User: A histidine on a helix, near a loop carrying arginine and lysine, marks this site on a Lactococcus Spx/MgsR family RNA polymerase-binding regulatory protein.

The target is: MSDEVIKVYYSVGRKSATVRKLEKWFQMHQMEYQLLTFGSLTQKELLNILYLTDQGFSDIIRSKIKNPSLNKLLNQAIDKYTVPEMLDFLLEHHYLLKSPIAIKDHKLQIGYNEEELRQFIHRERRIVEQRYHFSQ

The starting 92-residue minibinder is: DDEKEAIEKLKEKFEEAIEKFEELADDFDDDYDEDDFLILANQFERTYRKLLALVKANNSPVAEEVEKEGEKAIEKFEKLYERFEDEEDEDD

The predicted pose of the binder on its target:
Amino acid sequence: MSDEVIKVYYSVGRKSATVRKLEKWFQMHQMEYQLLTFGSLTQKELLNILYLTDQGFSDIIRSKIKNPSLNKLLNQAIDKYTVPEMLDFLLEHHYLLKSPIAIKDHKLQIGYNEEELRQFIHRERRIVEQRYHFSQ
Amino acid sequence: DDEKEAIEKLKEKFEEAIEKFEELADDFDDDYDEDDFLILANQFERTYRKLLALVKANNSPVAEEVEKEGEKAIEKFEKLYERFEDEEDEDD
């Protein structure tokens, strides 16, 4: 119960270089994580992710969708759907989500950002490392 | 009964998805639309997860086979995706 590992969600068929960089970062820092596909998400889990974002849906939906039919589908959903309906839509079309998404407790990381990933390091150690990086 | 029919229908859809994926892999071309590939992967995973949940809920003897084949197919999708990957083309 209190021993939950970091969960890293990604889009099936889209295990990108960013996902591999995130894995390497966790491995380098000797952190345990569980790699999961978005297909294993529930609506409750996606809602929890949304709650942890700063800007809501815009933080978790891909911004670079080149396919015109998908853009049209997404824009129609954005114009039409309530929050529960949008969650169900994204679970059905989870390739529209940014990938990867790492979560543990109340900590959330979308994509790869080395400074933001420090949030997963033990609190005391994280503070010391930030000060050293800033001094260099 | 009704549950067995539902399992068999989903199993047929699952096998059809695997066949469509194998045809894609045989005809795979670097010009293939990445989003069409990702849509196929999404449709496969939804079918796989529904079938797996159903067979587990009914204690079906095929649950282990379904999971094995589903995870194998996901791995194959991931290997093919590496060919579309131009760099890190996602927003963070």

How do they meet?

Advisor: Mainly through the binder's second and third helices. All structures and binding effects here are computed, with no experimental measurements behind them.

User: Each round mutates the binder and compares it with the reference, the best design so far. How do Asp35 to Thr and Ala41 to Val, in helix 2, change binding?

Advisor: They are predicted to erode it. Asp35 forms a salt bridge with target Arg62, and Ala41 touches target Val12. The mutant cannot be placed reliably, so the cause is unclear.

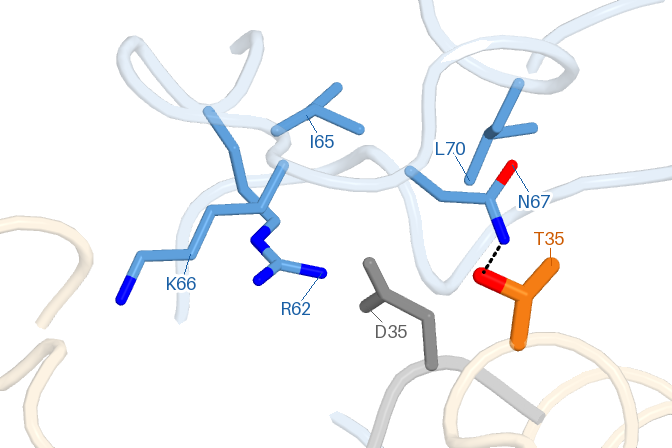
Asp35 to Thr near target Arg62 and Asn67, with the old side chain gray, the new orange and target residues blue. Throughout, dashed lines are the polar contacts of just the one model drawn; the text goes by what most predictions agree on, which may be fewer bonds.

User: Are Arg46 to Lys and Arg49 to Leu, also in helix 2, gain-of-affinity mutations?

Advisor: No, together they reduce predicted affinity. Lys46 adds a salt bridge to target Glu92, but Leu49 trades a hydrogen bond with target Thr37 for contact with Gly39. Losing that bond may outweigh the gain.

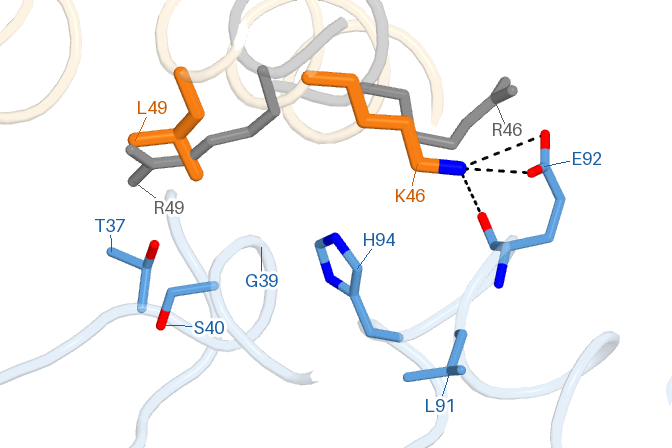
Arg46 to Lys and Arg49 to Leu near target Thr37, Gly39 and Glu92.

User: Summarise the consequence of Asp35 to Gln with Glu90 to Arg, in the binder's tail.

Advisor: Greatly reduced binding is predicted. Gln35 removes the charge facing target Arg62, while Glu90 has no stable contact to lose. With no trustworthy placement of the mutant, neither can be singled out.

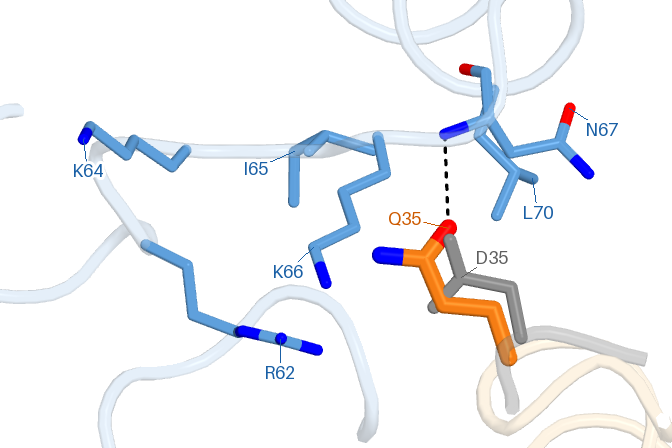
Asp35 to Gln near target Arg62, Asn67 and Leu70.

User: Would you keep Glu45 to Leu in helix 2 with Phe77 to Leu in helix 3?

Advisor: Drop them; predicted binding suffers badly. Glu45 hydrogen-bonds to target Thr37, His94 and the Gly39 backbone, which a leucine side chain cannot do, whereas Phe77 only grazes target Gly13. That suggests position 45, though the mutant's placement is uncertain.

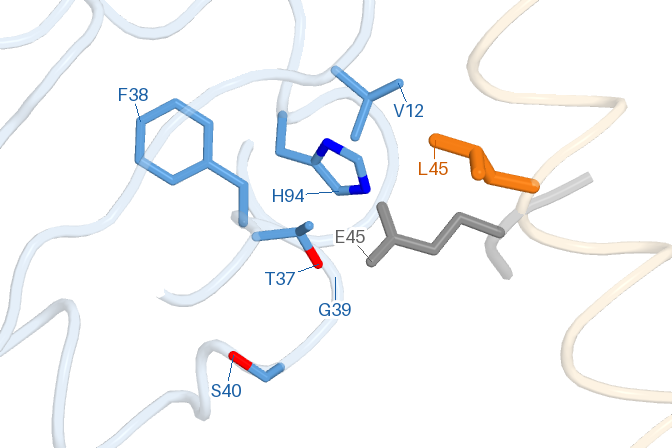
Glu45 to Leu near target Thr37, Gly39 and His94.

User: How do Glu45 to Asp and Arg49 to Gln change binding?

Advisor: They boost predicted binding, and this becomes the reference. Asp45 gives up the hydrogen bond to target His94 but keeps those to Thr37 and Gly39. Gln49 still bonds to Thr37 and now rests against Gly39 and Ser40. Shorter polar side chains may fit better here, though the credit is shared.

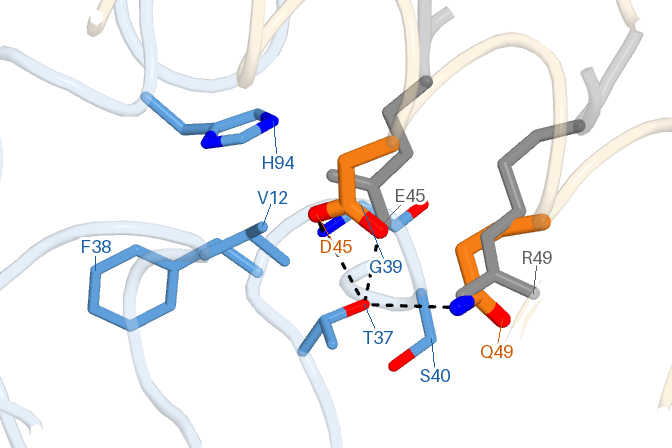
Glu45 to Asp and Arg49 to Gln near target Thr37, Gly39, Ser40 and His94.

User: Is Asn42 to Ala, in helix 2, a gain-of-affinity mutation?

Advisor: Yes, predicted affinity improves, and it joins the reference. Like asparagine, alanine lies against target His94 and Tyr95, and it bonds to His94 through its backbone. Binder Arg46 also gains a salt bridge to target Glu92. The small side chain probably lets the helix settle more snugly.

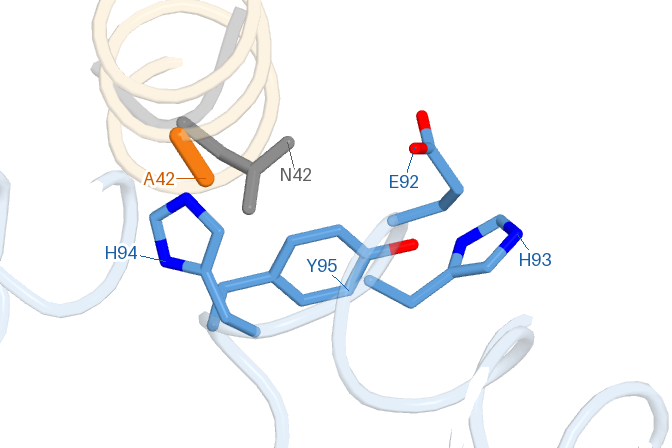
Asn42 to Ala near target His94 and Tyr95.

User: Summarise the consequence of Ala42 to Leu with Lys50 to Arg, further along that helix.

Advisor: Sharply reduced binding is expected. Leu42 touches target His94 but loses the hydrogen bond and the Tyr95 contact, suggesting crowding. Arg50 also loses lysine's salt bridge to target Glu92, so either could contribute.

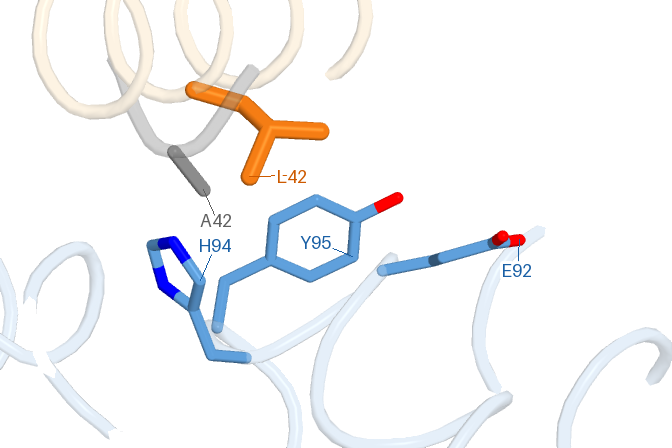
Ala42 to Leu near target Glu92, His94 and Tyr95.

User: Would you keep Glu78 to Gln and Tyr81 to Asp, in helix 3?

Advisor: Keep them as the new reference; modelled binding improves. The binder shifts, and position 78 swaps a hydrogen bond with target Tyr10 for contact with Ser16. Where Tyr81 merely leans on the target's Gly13 to Lys15 loop, Asp81 hydrogen-bonds to Ser16 and the backbone of Lys15 and Ser16. A carboxylate plausibly suits these backbone amides at the start of a helix, although neither mutation is tested alone.

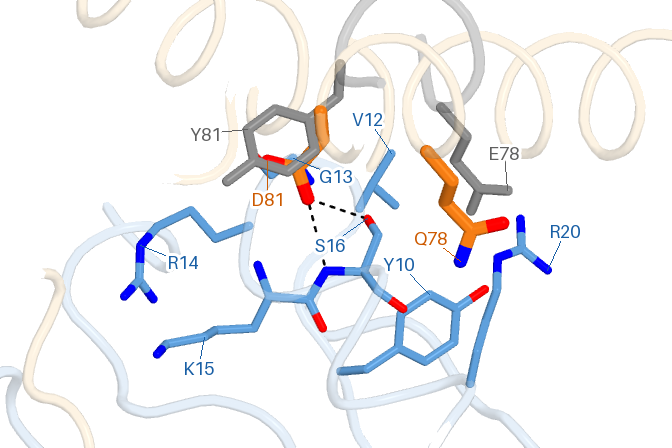
Tyr81 to Asp and Glu78 to Gln near target Tyr10, Arg14, Lys15 and Ser16.

User: How do the reversions Asp45 to Glu and Gln78 to Glu change binding?

Advisor: They severely erode predicted binding. Glu45 keeps its bonds to target Thr37 and Gly39 but leaves His94, and binder Gln49 loses its bond to Thr37. Glu78 moves from target Ser16 to Tyr10 and Lys15. The longer acid at 45 may disturb its neighbours, but the restored charge at 78 could matter too.

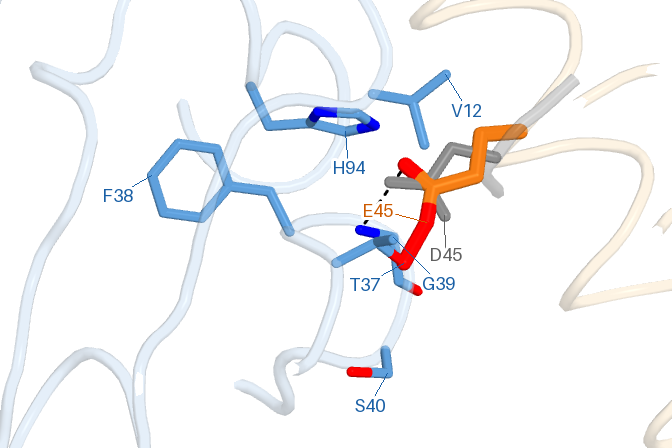
Asp45 to Glu near target Thr37, Gly39 and His94.

User: Is Arg46 to Ile a gain-of-affinity mutation?

Advisor: No, predicted affinity is essentially unchanged, so the reference stays. Isoleucine loses the salt bridge and backbone hydrogen bond to target Glu92 but still touches Glu92 and His94. The bond to His94 passes from binder Ala42 to Asp45. The salt bridge seems dispensable.

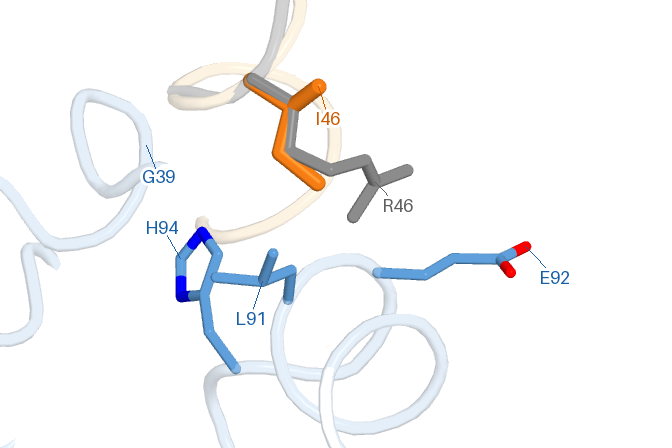
Arg46 to Ile near target Glu92 and His94.

User: Summarise the consequence of Asp45 to Glu with Gln78 to Phe.

Advisor: Much reduced binding is computed. Glu45 adds bonds to target His94 and the Phe38 backbone, and Phe78 touches Tyr10 as well as Ser16, yet binder Ala42 and Arg46 lose hold of His94. Glutamate may prop the helix away, though both reversions at 45 also change position 78.

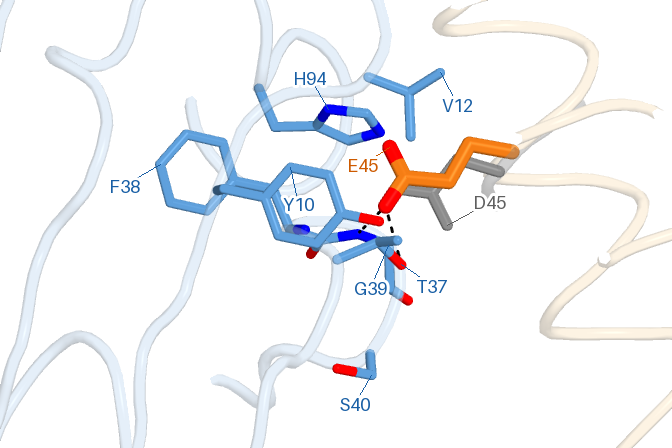
Asp45 to Glu near target Thr37, Phe38, Gly39 and His94.

User: Would you keep Arg46 to Ile with Lys68 to Glu, in helix 3?

Advisor: Either way; predicted binding hardly shifts, and neither is carried forward. Ile46 again touches target Glu92 and His94 without arginine's polar bonds. Position 68 makes no lasting contact with either charge.

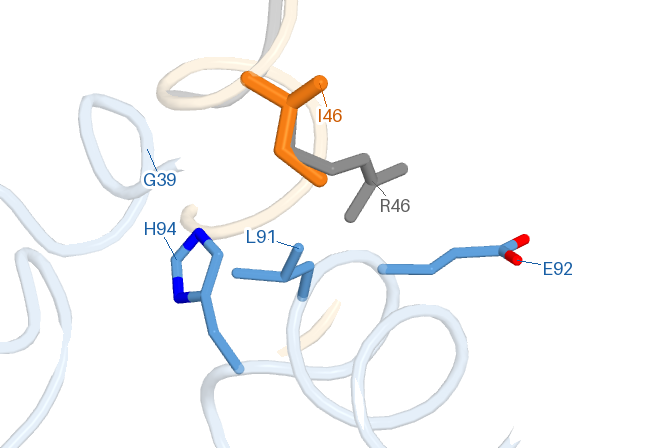
Arg46 to Ile near target Leu91, Glu92 and His94.

User: How do Asp81 to Met and Glu90 to Arg change binding?

Advisor: They are expected to erode it heavily. Met81 touches only target Gly13, losing the hydrogen bonds to Lys15 and Ser16, a likely cause. However, Arg90 loses glutamate's faint contact with target Ser63 and Lys64, and both variants carrying it fare poorly, perhaps through charge repulsion.

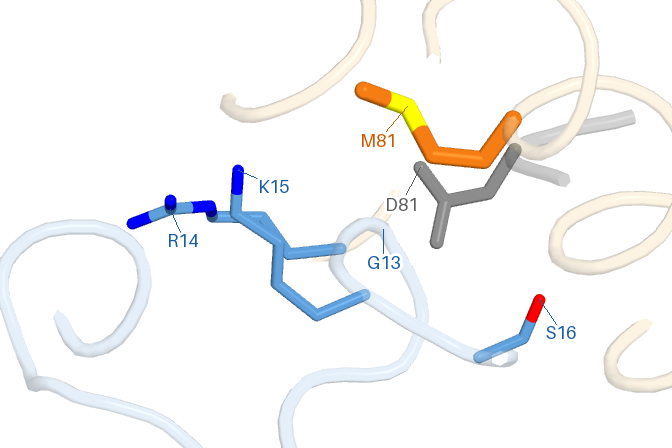
Asp81 to Met near target Gly13, Lys15 and Ser16.

User: Are Gln49 to Tyr and the tail's Asp91 to Glu gain-of-affinity mutations?

Advisor: No, predicted affinity falls steeply. Tyr49 stays against target Gly39 and Ser40 but loses the Thr37 bond. Glu91 retains the salt bridge to target Arg14 but loses Lys15, Lys98 and the backbone bond to Ser99. Both replacements may be too large.

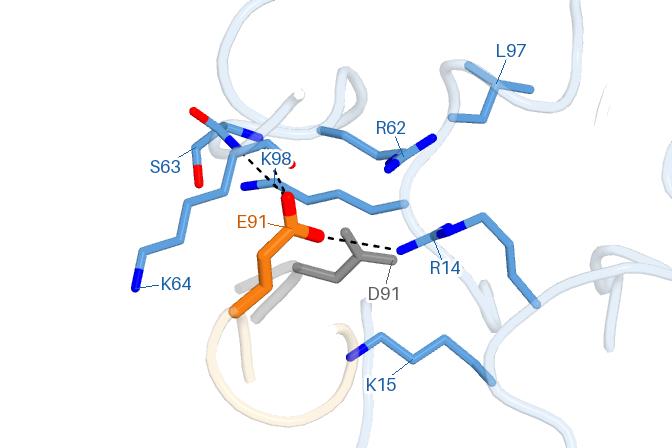
Asp91 to Glu near target Arg14, Lys15 and Lys98.

User: Summarise the consequence of Glu75 to Ala, in helix 3.

Advisor: Essentially unaltered binding is predicted, so the reference stands. Neither side chain makes a persistent contact with the target.

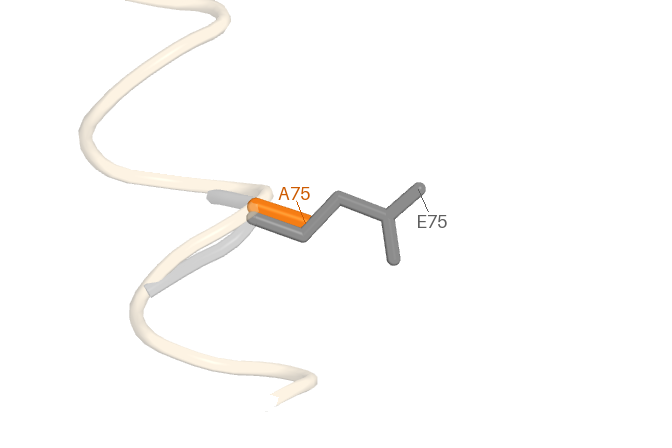
Glu75 to Ala, with no target residue close enough to be drawn.

User: Would you keep Asp35 to Gln with Leu38 to Met, in helix 2?

Advisor: Either way; modelled binding barely moves, and the reference is retained. Gln35 touches target Asn67 without aspartate's hydrogen bond, while Met38 keeps Arg14 and exchanges Gly13 for Tyr95. Gln35 is thus tolerated here, unlike in its earlier pairing with Arg90 on the starting design.

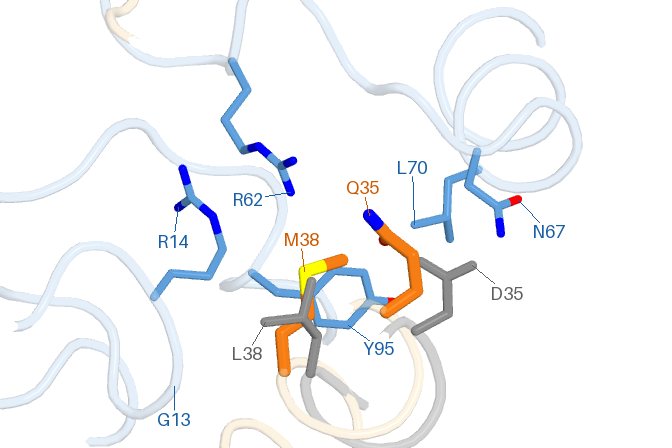
Leu38 to Met and Asp35 to Gln near target Arg14, Asn67 and Tyr95.

User: Which design comes out best, and what does this target want?

Advisor: The best carries Asn42 to Ala, Glu45 to Asp, Arg49 to Gln, Glu78 to Gln and Tyr81 to Asp. Its predicted binding is far better than the start's, with a confidently modelled interface.

Its sequence is: DDEKEAIEKLKEKFEEAIEKFEELADDFDDDYDEDDFLILAAQFDRTYQKLLALVKANNSPVAEEVEKEGEKAIEKFQKLDERFEDEEDEDD

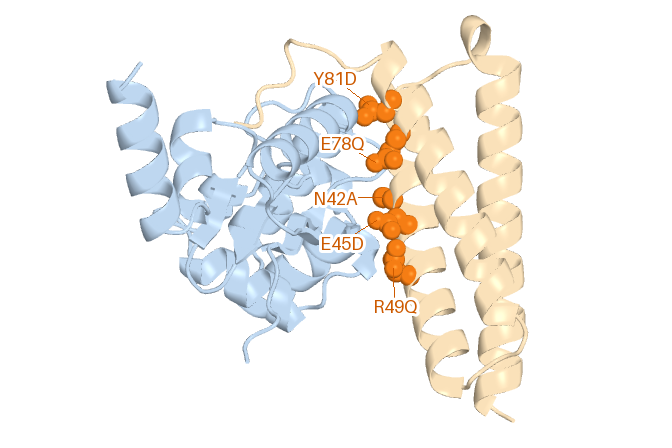
The final complex, target pale blue and binder pale orange, with side chains that differ from the start as orange spheres.

On binder helix 2, the predictions favor a small residue at 42 against target His94 and Tyr95, a short acid at 45 bonding to Thr37 and Gly39, and glutamine at 49 reaching Thr37. On helix 3, they favor glutamine at 78 and aspartate at 81 beside target Ser16. The binder's Phe37, Leu38, Ile39, Ile74 and Phe77 supply nonpolar contact around target Val12, Gly13, Arg14 and Tyr95, while its Asp89 and Asp91 pair with Arg14.

Binder position 46 accepts arginine or isoleucine, and 68 and 75 tolerate the changes tried. The predictions argue against bulk at 42, leucine or glutamate at 45, leucine or tyrosine at 49, methionine at 81, arginine at 90 and a longer acid at 91, though each of these warnings rests on paired mutations.